# Reviewing nanobody edits against ribonuclease VapC

On ribonuclease VapC from a Solirubrobacterales bacterium, the starting nanobody covered a largely helical surface: a hydrophobic patch bordered by acidic side chains and an exposed loop.

Target sequence: MIVVDSSVWIDFLRQAGTPQESELVELAGSDHDVALTGSILTEVLRGCDSDSEAEQIGQHLLNFTVLEPESELEYLRAAQVFREARSRGVTVHGLGDLLVASACLSKDAWLLHNDRDFDNLAAVSDLKIWKPTA

Starting binder: EVQLVESGGGLVQPGGSLRLSCAASGGTIGNSFIGWFRQAPGKEREFVAAIYALLDQKAYADSVKGRFTISADNSKNTAYLQMNSLKPEDTAVYYCAKNRRGSGKDWGQGTLVTVSS

This is the structural model for those sequences.
């Protein structure tokens, strides 16, 4: 399972031309299970200019697996991950990033992203980063 | 459930060209990712190319970059794989696939491409 962060989805929809966008197309066309979280879905859709655009983009995103929180334990894990990372000198600046990381850890999933906070978190946790292929 | 039918395979000499088609029915390709895969005898199925037809965003395997071009025609509900400068190593059964909700894929039955002198 590969979770695709909102940083990649947003760049893909804007056609920014990043390596992560090409990797998303490859993964989505492959045998891999591509997923997103409810927080990723919200973050992408809140950036839409109209209800009509949000509905259209939402229908496309709902073609992928949307991960639900395992239980309240996923939120407790997120808080613990933050404290453990901080004790090792890494501060995750966004609650959204922390919740995405917790969901990935809960599912033993890989994360495709374009946000340095995830690289910093992976250096001090079991978070698995999916790197674009050449 | 979308049904996919590949066509356009055949025998071609090295350096030749073929165009594969993936015709979809029971759903549209314009809101999904379409991928091409190939499987050579005794090998695992491998990724070849993919397209997100709505935005015309594409990806290619390194082994086919510059030689193969993926495209889509939404009015015909069909994806295409143009294969140029074919090599014997491109010999395989070529499959198209479409993502569906719930982590599954809809697969075509495949079309054989043989590159041989």
């Amino acid at each position: 399972m590969i979770v695709v962060d909102s940083s990649v989805w947003i760049d893909f929809l804007r056609q920014a031309g990043t390596p992560q966008e090409s990797e998303l197309v490859e993964l989505a066309g492959s045998d891999h299970d591509v997923a997103l979280t409810g927080s990723i879905l919200t973050e992408v859709l809140r950036g839409c200019d109209s209800d009509s655009e949000a509905e259209q983009i939402g229908q496309h995103l709902l073609n992928f697996t949307v991960l639900e929180p395992e239980s309240e334990l996923e939120y407790l894990r997120a808080a613990q991950v933050f404290r453990e990372a901080r004790s090792r000198g890494v501060t995750v600046h966004g609650l959204g990033d922390l919740l995405v990381a917790s969901a990935c850890l809960s599912k033993d999933a890989w994360l495709l992203h374009n946000d340095r906070d995830f690289d910093n978190l992976a250096a001090v946790s079991d978070l698995k980063i999916w790197k674009p292929t050449a | 459930e979308v049904q996919l039918v590949e066509s356009g395979g055949g025998l071609v000499q090295p350096g030749g060209s073929l165009r594969l088609s993936c015709a979809a029915s029971g759903g549209t390709i314009g809101n999904s990712f379409i991928g091409w895969f190939r499987q050579a005898p005794g090998k695992e199925r491998e990724f070849v190319a993919a397209i997100y037809a709505l935005l015309d965003q594409k990806a290619y395997a390194d082994s086919v970059k510059g030689r193969f071009t993926i495209s889509a025609d939404n009015s015909k509900n069909t994806a295409y794989l143009q294969m140029n400068s074919l090599k014997p190593e491109d010999t395989a059964v070529y499959y198209c696939a479409k993502n569906r909700r719930g982590s599954g894929k809809d697969w075509g039955q495949g079309t054989l491409v043989t590159v041989s002198s």

Nothing was measured in a lab, so every structure and outcome here is a computed prediction. Numbering runs sequentially along each chain rather than by an antibody scheme.

Binder Phe33 and Tyr52 lay over the patch formed by target Phe12, Val25, Ala28, His60 and Phe64. The binder's framework and CDR3 met the target stretch from Glu26 to Asp31. Each mutant was made from the best design so far.

## 1. Mutant G102K/S103N

Per the prediction, G102K/S103N in CDR3 appeared to boost binding. Binder Gly102 had lacked a steady contact, and Ser103 had only grazed the target. Both new residues made backbone-to-backbone hydrogen bonds with target Asn63. Asn103 also hydrogen-bonded to target Asp33, Thr65 and the Val34 backbone, and rested against Phe64. Its longer amide, both donor and acceptor, plausibly suited this polar edge, though neither edit was tested alone. Both were carried forward.

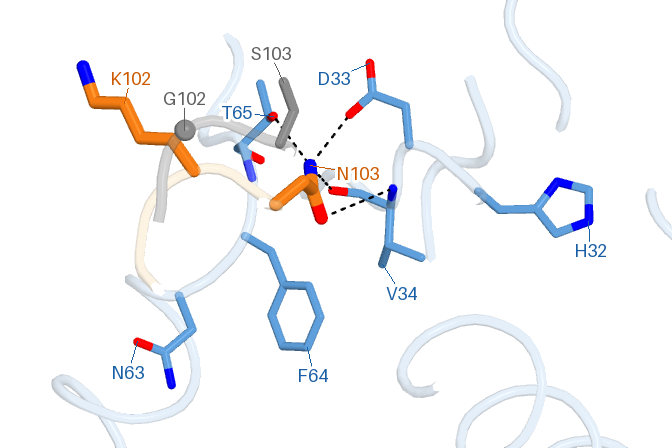
G102K/S103N beside target Asp33, Val34, Asn63 and Thr65, with old side chains gray, new ones orange and target residues blue. Here and below, any dashes link polar atoms that lie close in one sampled model; the text counts only contacts that most of the models share.

## 2. Mutant I51V/Y52H/Q57A

Given I51V/Y52H/Q57A in CDR2, the binder was predicted to bind worse than the best design so far. Binder position 51 had hardly been involved, and His52 kept the tyrosine's contacts with target Phe12 and His60. Ala57, however, lost the glutamine's hydrogen bond to the target Phe12 backbone, and binder Arg45 lost its salt bridge to target Asp31. Either loss may have mattered. The edits were dropped.

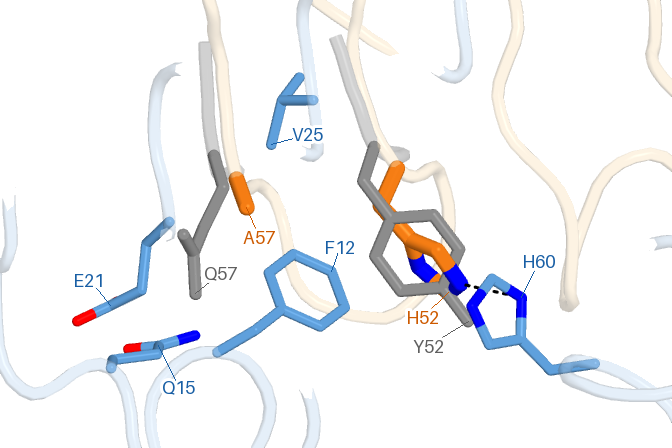
Y52H/Q57A with target Phe12, Gln15, Glu21 and His60.

## 3. Mutant K58T/N99P

With K58T/N99P applied, predicted binding was reduced. Binder position 58 in CDR2 only brushed the target with either side chain. In CDR3, Asn99 had hydrogen-bonded to the target Ala28 backbone, and proline, having no donor, could not. That loss was a plausible cause, alongside binder Asn103 slipping off target Phe64. Neither edit was kept.

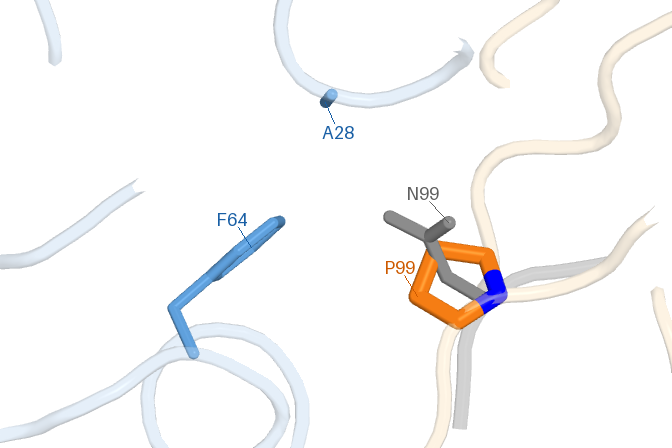
N99P with target Ala28 and Phe64.

## 4. Mutant L55T

There was reason to expect that L55T made binding stronger. In CDR2, binder Leu55 had leaned on target Phe12, Leu13 and Gln15, with a backbone hydrogen bond to the last. Thr55 retained only the packing against Gln15, while binder Gln57 gained a hydrogen bond to target Glu21. A smaller, polar residue may have let the loop settle more favorably. The edit was retained.

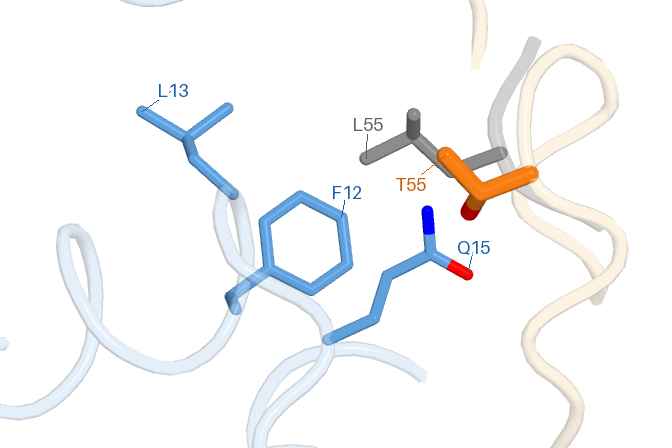
L55T with target Phe12, Leu13 and Gln15.

## 5. Mutant F33M/Y52D

As modelled, F33M/Y52D appeared neutral for binding. In CDR1, binder Met33 reached the same target residues as the phenylalanine, suggesting that a flexible hydrophobe could cover the patch. In CDR2, Asp52 stayed against target Phe12 and His60 and added a hydrogen bond to the histidine. New bonds from binder Asn31 may have offset Gln57 losing its bond to target Glu21. The best design so far stood.

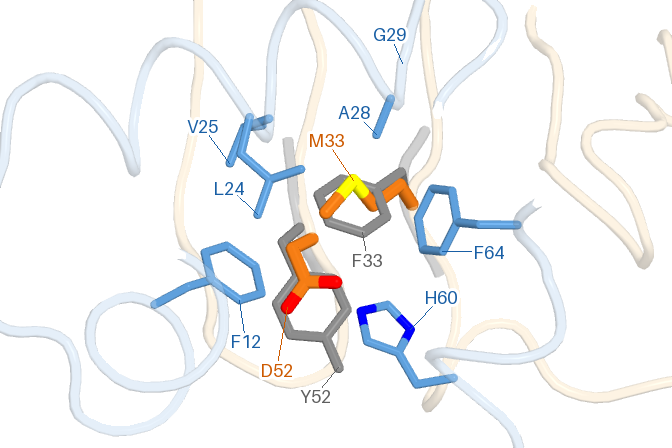
F33M/Y52D with target Phe12, Val25, Ala28, His60 and Phe64.

## 6. Mutant R101Y

Given R101Y, the binder was expected to bind no differently. Arginine and tyrosine at this CDR3 position both merely skimmed target Leu62 and Asn63, so trading a charge for a ring probably had little to act on. The edit was not adopted.

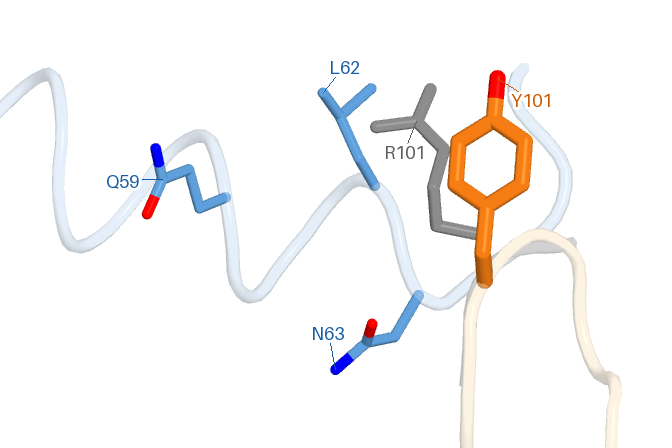
R101Y with target Gln59, Leu62 and Asn63.

## 7. Mutant Q57K

With Q57K applied, computed binding fell sharply. Binder Gln57 had hydrogen-bonded to both target Glu21 and the Phe12 backbone. Lysine formed a salt bridge with Glu21 but gave up the backbone bond, and binder Thr55 came away from target Gln15. A complementary charge apparently could not replace the amide's precise fit. Glutamine stayed.

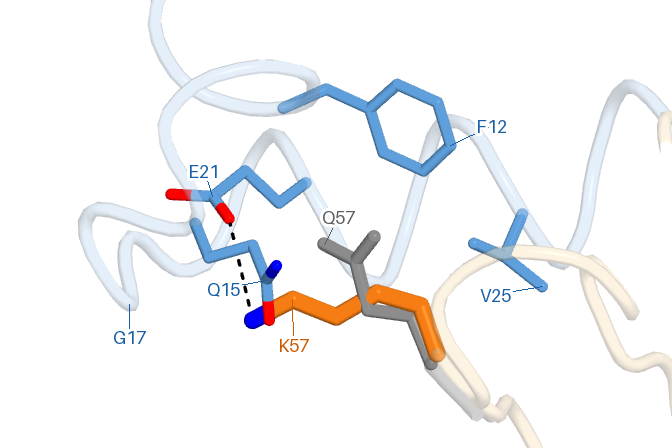
Q57K with target Phe12, Gln15 and Glu21.

## 8. Mutant D56G/A59G/N99T/R101Q

The modelling gave reason to expect stronger binding from D56G/A59G/N99T/R101Q. In CDR3, binder Thr99 restored the hydrogen bond to the target Ala28 backbone, which Asn99 had by then lost, while Gln101 remained peripheral. In CDR2, position 56 stayed out of contact, and Gly59 gave up the alanine's packing against target Val25 and Glu26. Framework Phe37 gained contact with target Asp31, although binder Asn31 and Asn103 lost some of theirs. The restored bond may have helped, but no edit was isolated. All four went forward.

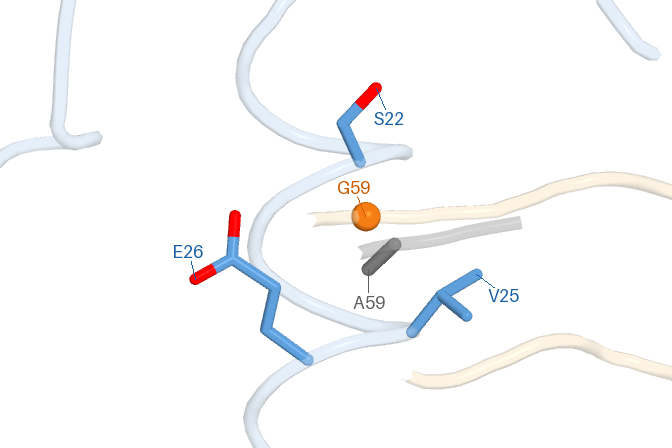
A59G with target Ser22, Val25 and Glu26.

## 9. Mutant N31H/Q57L/T99E/K105Q

Per the prediction, N31H/Q57L/T99E/K105Q appeared to compromise binding severely. The binder could not be placed reliably, so its new contacts were unknown. Beforehand, binder Asn31 had touched target His60, while binder Gln57, Thr99 and Lys105 had all bonded to target backbone. Leucine has no side-chain group for such a bond, and glutamate would bring negative charge toward an acidic surface; either could have contributed. The mutant was discarded.

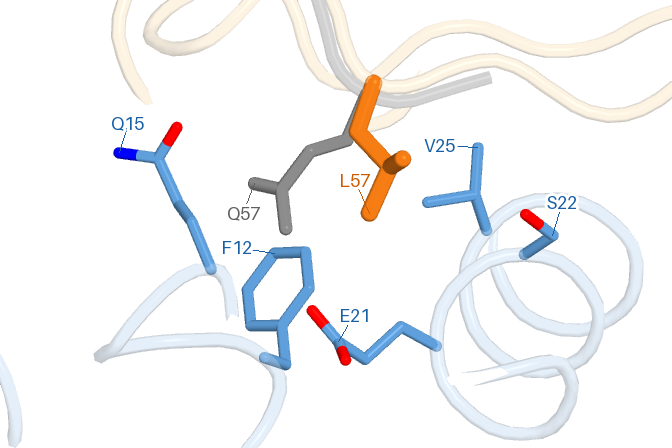
Q57L with target Phe12, Gln15 and Glu21.

## 10. Mutant Y52F/A53V

Given Y52F/A53V in CDR2, the binder was predicted to bind about as well as before. Binder Tyr52 had been resting on target Phe12, and the phenylalanine touched both Phe12 and His60, suggesting that the hydroxyl was dispensable. Binder position 53 had no lasting contact either way. The pair was not carried forward.

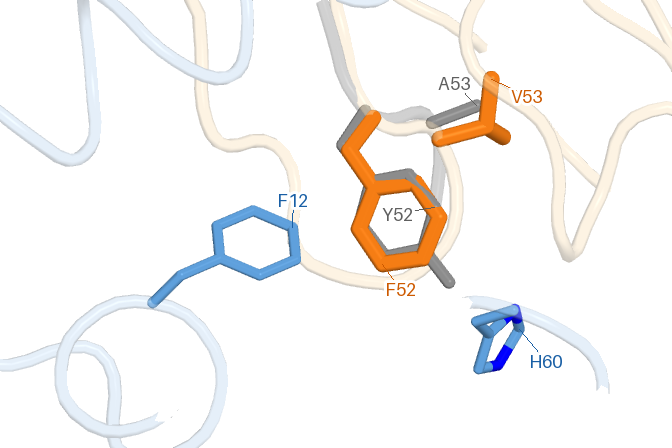
Y52F/A53V with target Phe12 and His60.

## 11. Mutant A50R

With A50R applied, predicted binding was greatly reduced, and no dependable bound arrangement emerged. Binder Ala50 in CDR2 had sat directly against target Val25. A long, charged arginine probably could not fit where a methyl group had met a hydrophobic surface, even with acidic residues nearby. Alanine was retained.

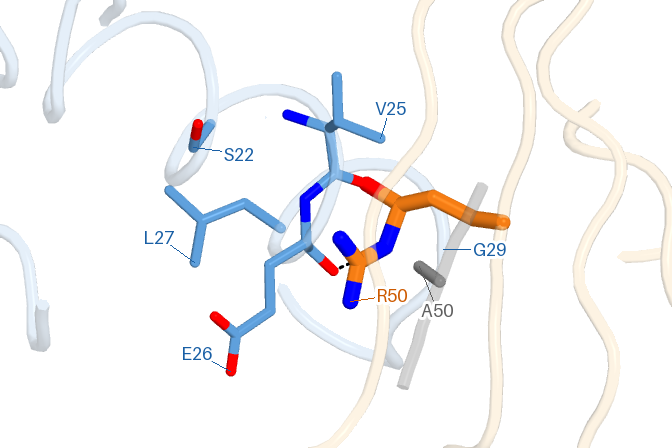
A50R with target Ser22, Val25 and Glu26.

## 12. Mutant Y52M/R100Q

There was reason to expect that Y52M/R100Q made binding weaker. Binder Met52 kept the contact with target Phe12 and added His60, while CDR3 position 100 remained at the fringe of target Asn63. Elsewhere, binder Lys105 stopped packing against target Ser30, and the framework gained contacts. These mixed changes did not clearly explain the decline. Both edits were dropped.

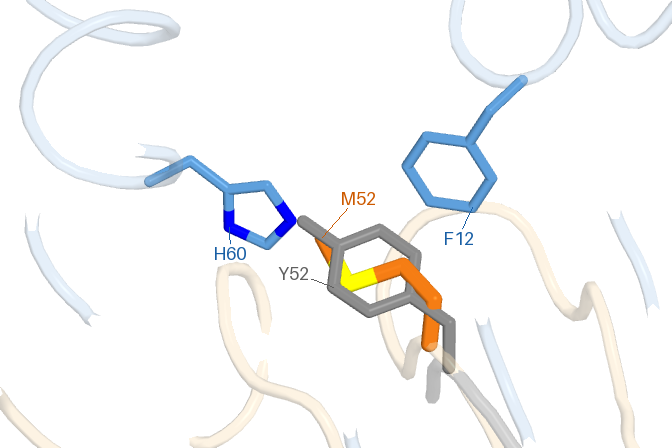
Y52M with target Phe12 and His60.

## 13. Mutant F33W/G35I/G59K

As computed, F33W/G35I/G59K appeared to damage binding badly, leaving no trustworthy placement of the binder. In CDR1, Phe33 had covered the hydrophobic patch and Gly35 had lain just off target Gly29. In CDR2, Gly59 had been close to the target helix bearing Val25. Every edit added bulk, so crowding was a reasonable inference, though none could be blamed individually. The mutant was set aside.

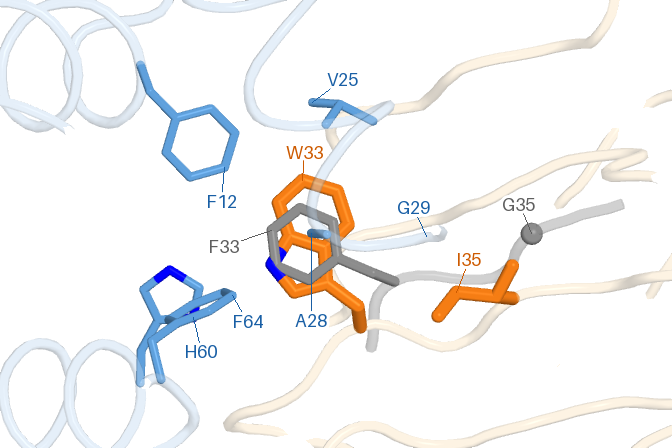
F33W/G35I with target Phe12, Val25, Gly29 and Phe64.

## 14. Mutant Y52F/L54P/K58N

Given Y52F/L54P/K58N in CDR2, the binder was expected to bind better. Binder Phe52 again added target His60 to the Phe12 contact. Binder Pro54 grazed that histidine where leucine had made no steady contact, and Asn58 stayed marginal. Binder Asn31, Phe47 and Asn103 picked up target His60, Gly29 and Phe64 respectively, while binder Lys105 lost some packing. Since Y52F had been neutral alongside A53V, loop stiffening by proline or removal of the lysine may have contributed. All three edits were kept.

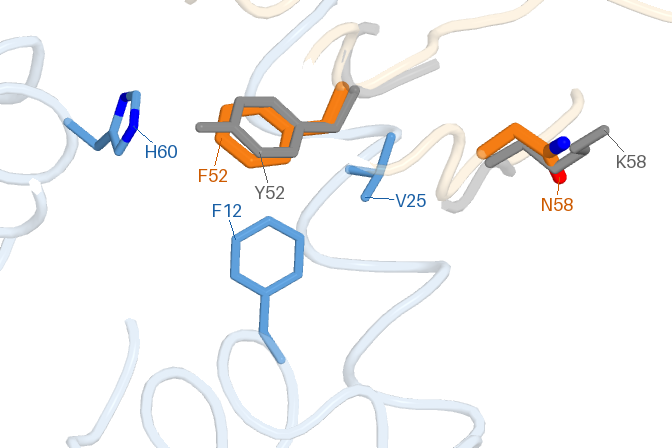
Y52F/K58N with target Phe12, Val25 and His60.

## 15. Mutant N31F/Q57K/N58T/Q101R

With N31F/Q57K/N58T/Q101R applied, modelled binding dropped steeply. Binder Phe31 kept the backbone hydrogen bond to target His60 and added packing there, while binder positions 58 and 101 remained peripheral. Lys57 again lacked the bond to the target Phe12 backbone, and its earlier result alone made it the leading suspect. None of the edits was kept.

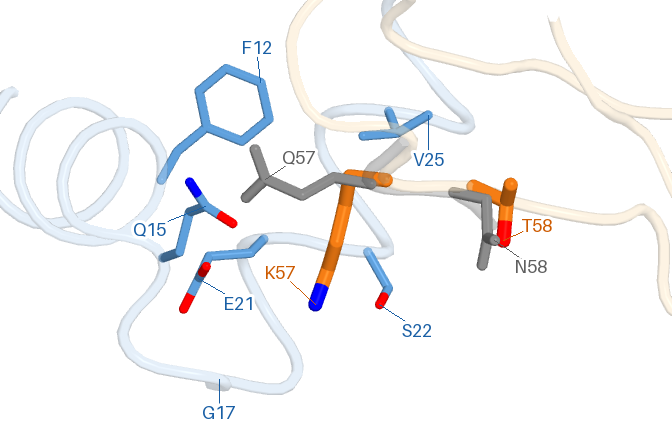
Q57K/N58T with target Phe12, Glu21, Ser22 and Val25.

## The final design

Mutant 14 was the best overall, with a confidently modelled interface and far better predicted binding than the start. It carried Y52F/L54P/L55T/D56G/K58N/A59G/N99T/R101Q/G102K/S103N.

Final binder: EVQLVESGGGLVQPGGSLRLSCAASGGTIGNSFIGWFRQAPGKEREFVAAIFAPTGQNGYADSVKGRFTISADNSKNTAYLQMNSLKPEDTAVYYCAKTRQKNGKDWGQGTLVTVSS

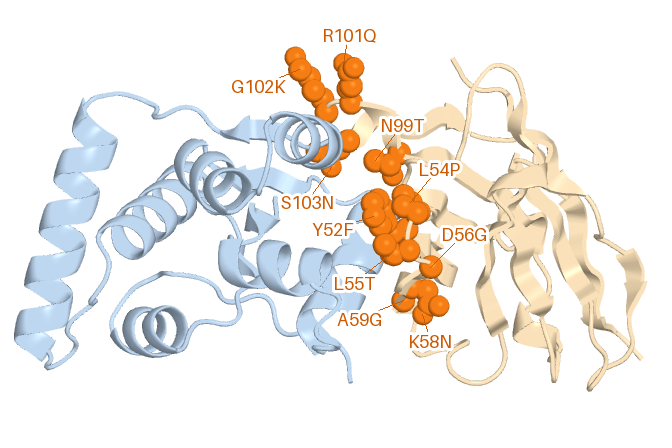
The whole final complex, with the target pale blue, the binder pale orange and side chains that differ from the start as orange spheres.

## What this target wants from a binder

The predictions favored a close-fitting hydrophobic center ringed by hydrogen bonds, many to target backbone. At the center, binder Phe33, Ala50 and Phe52 covered the patch around target Phe12 and Val25. Rings were not strictly required, since F33M/Y52D was tolerated. Framework Phe37 and Phe47 covered target Gly29 and Ser30, and binder Arg45 paired with target Asp31.

Around the rim, the favored binder residues were polar: Gln57 for the target Phe12 backbone, Thr99 and Lys105 for the target Ala28 backbone, and Lys102 with Asn103 for the target edge around Asp33 and Asn63. Threonine beat leucine at binder position 55. Single edits supported the choices at 55 and 57, whereas these CDR3 preferences came from combinations.

The predictions argued against replacing binder Gln57, even for a salt bridge, and against arginine at 50. Less directly, they disfavored proline or glutamate at 99 and added bulk across 33, 35 and 59. Although the surface was acidic, fit and hydrogen bonding appeared to matter more than extra positive charge.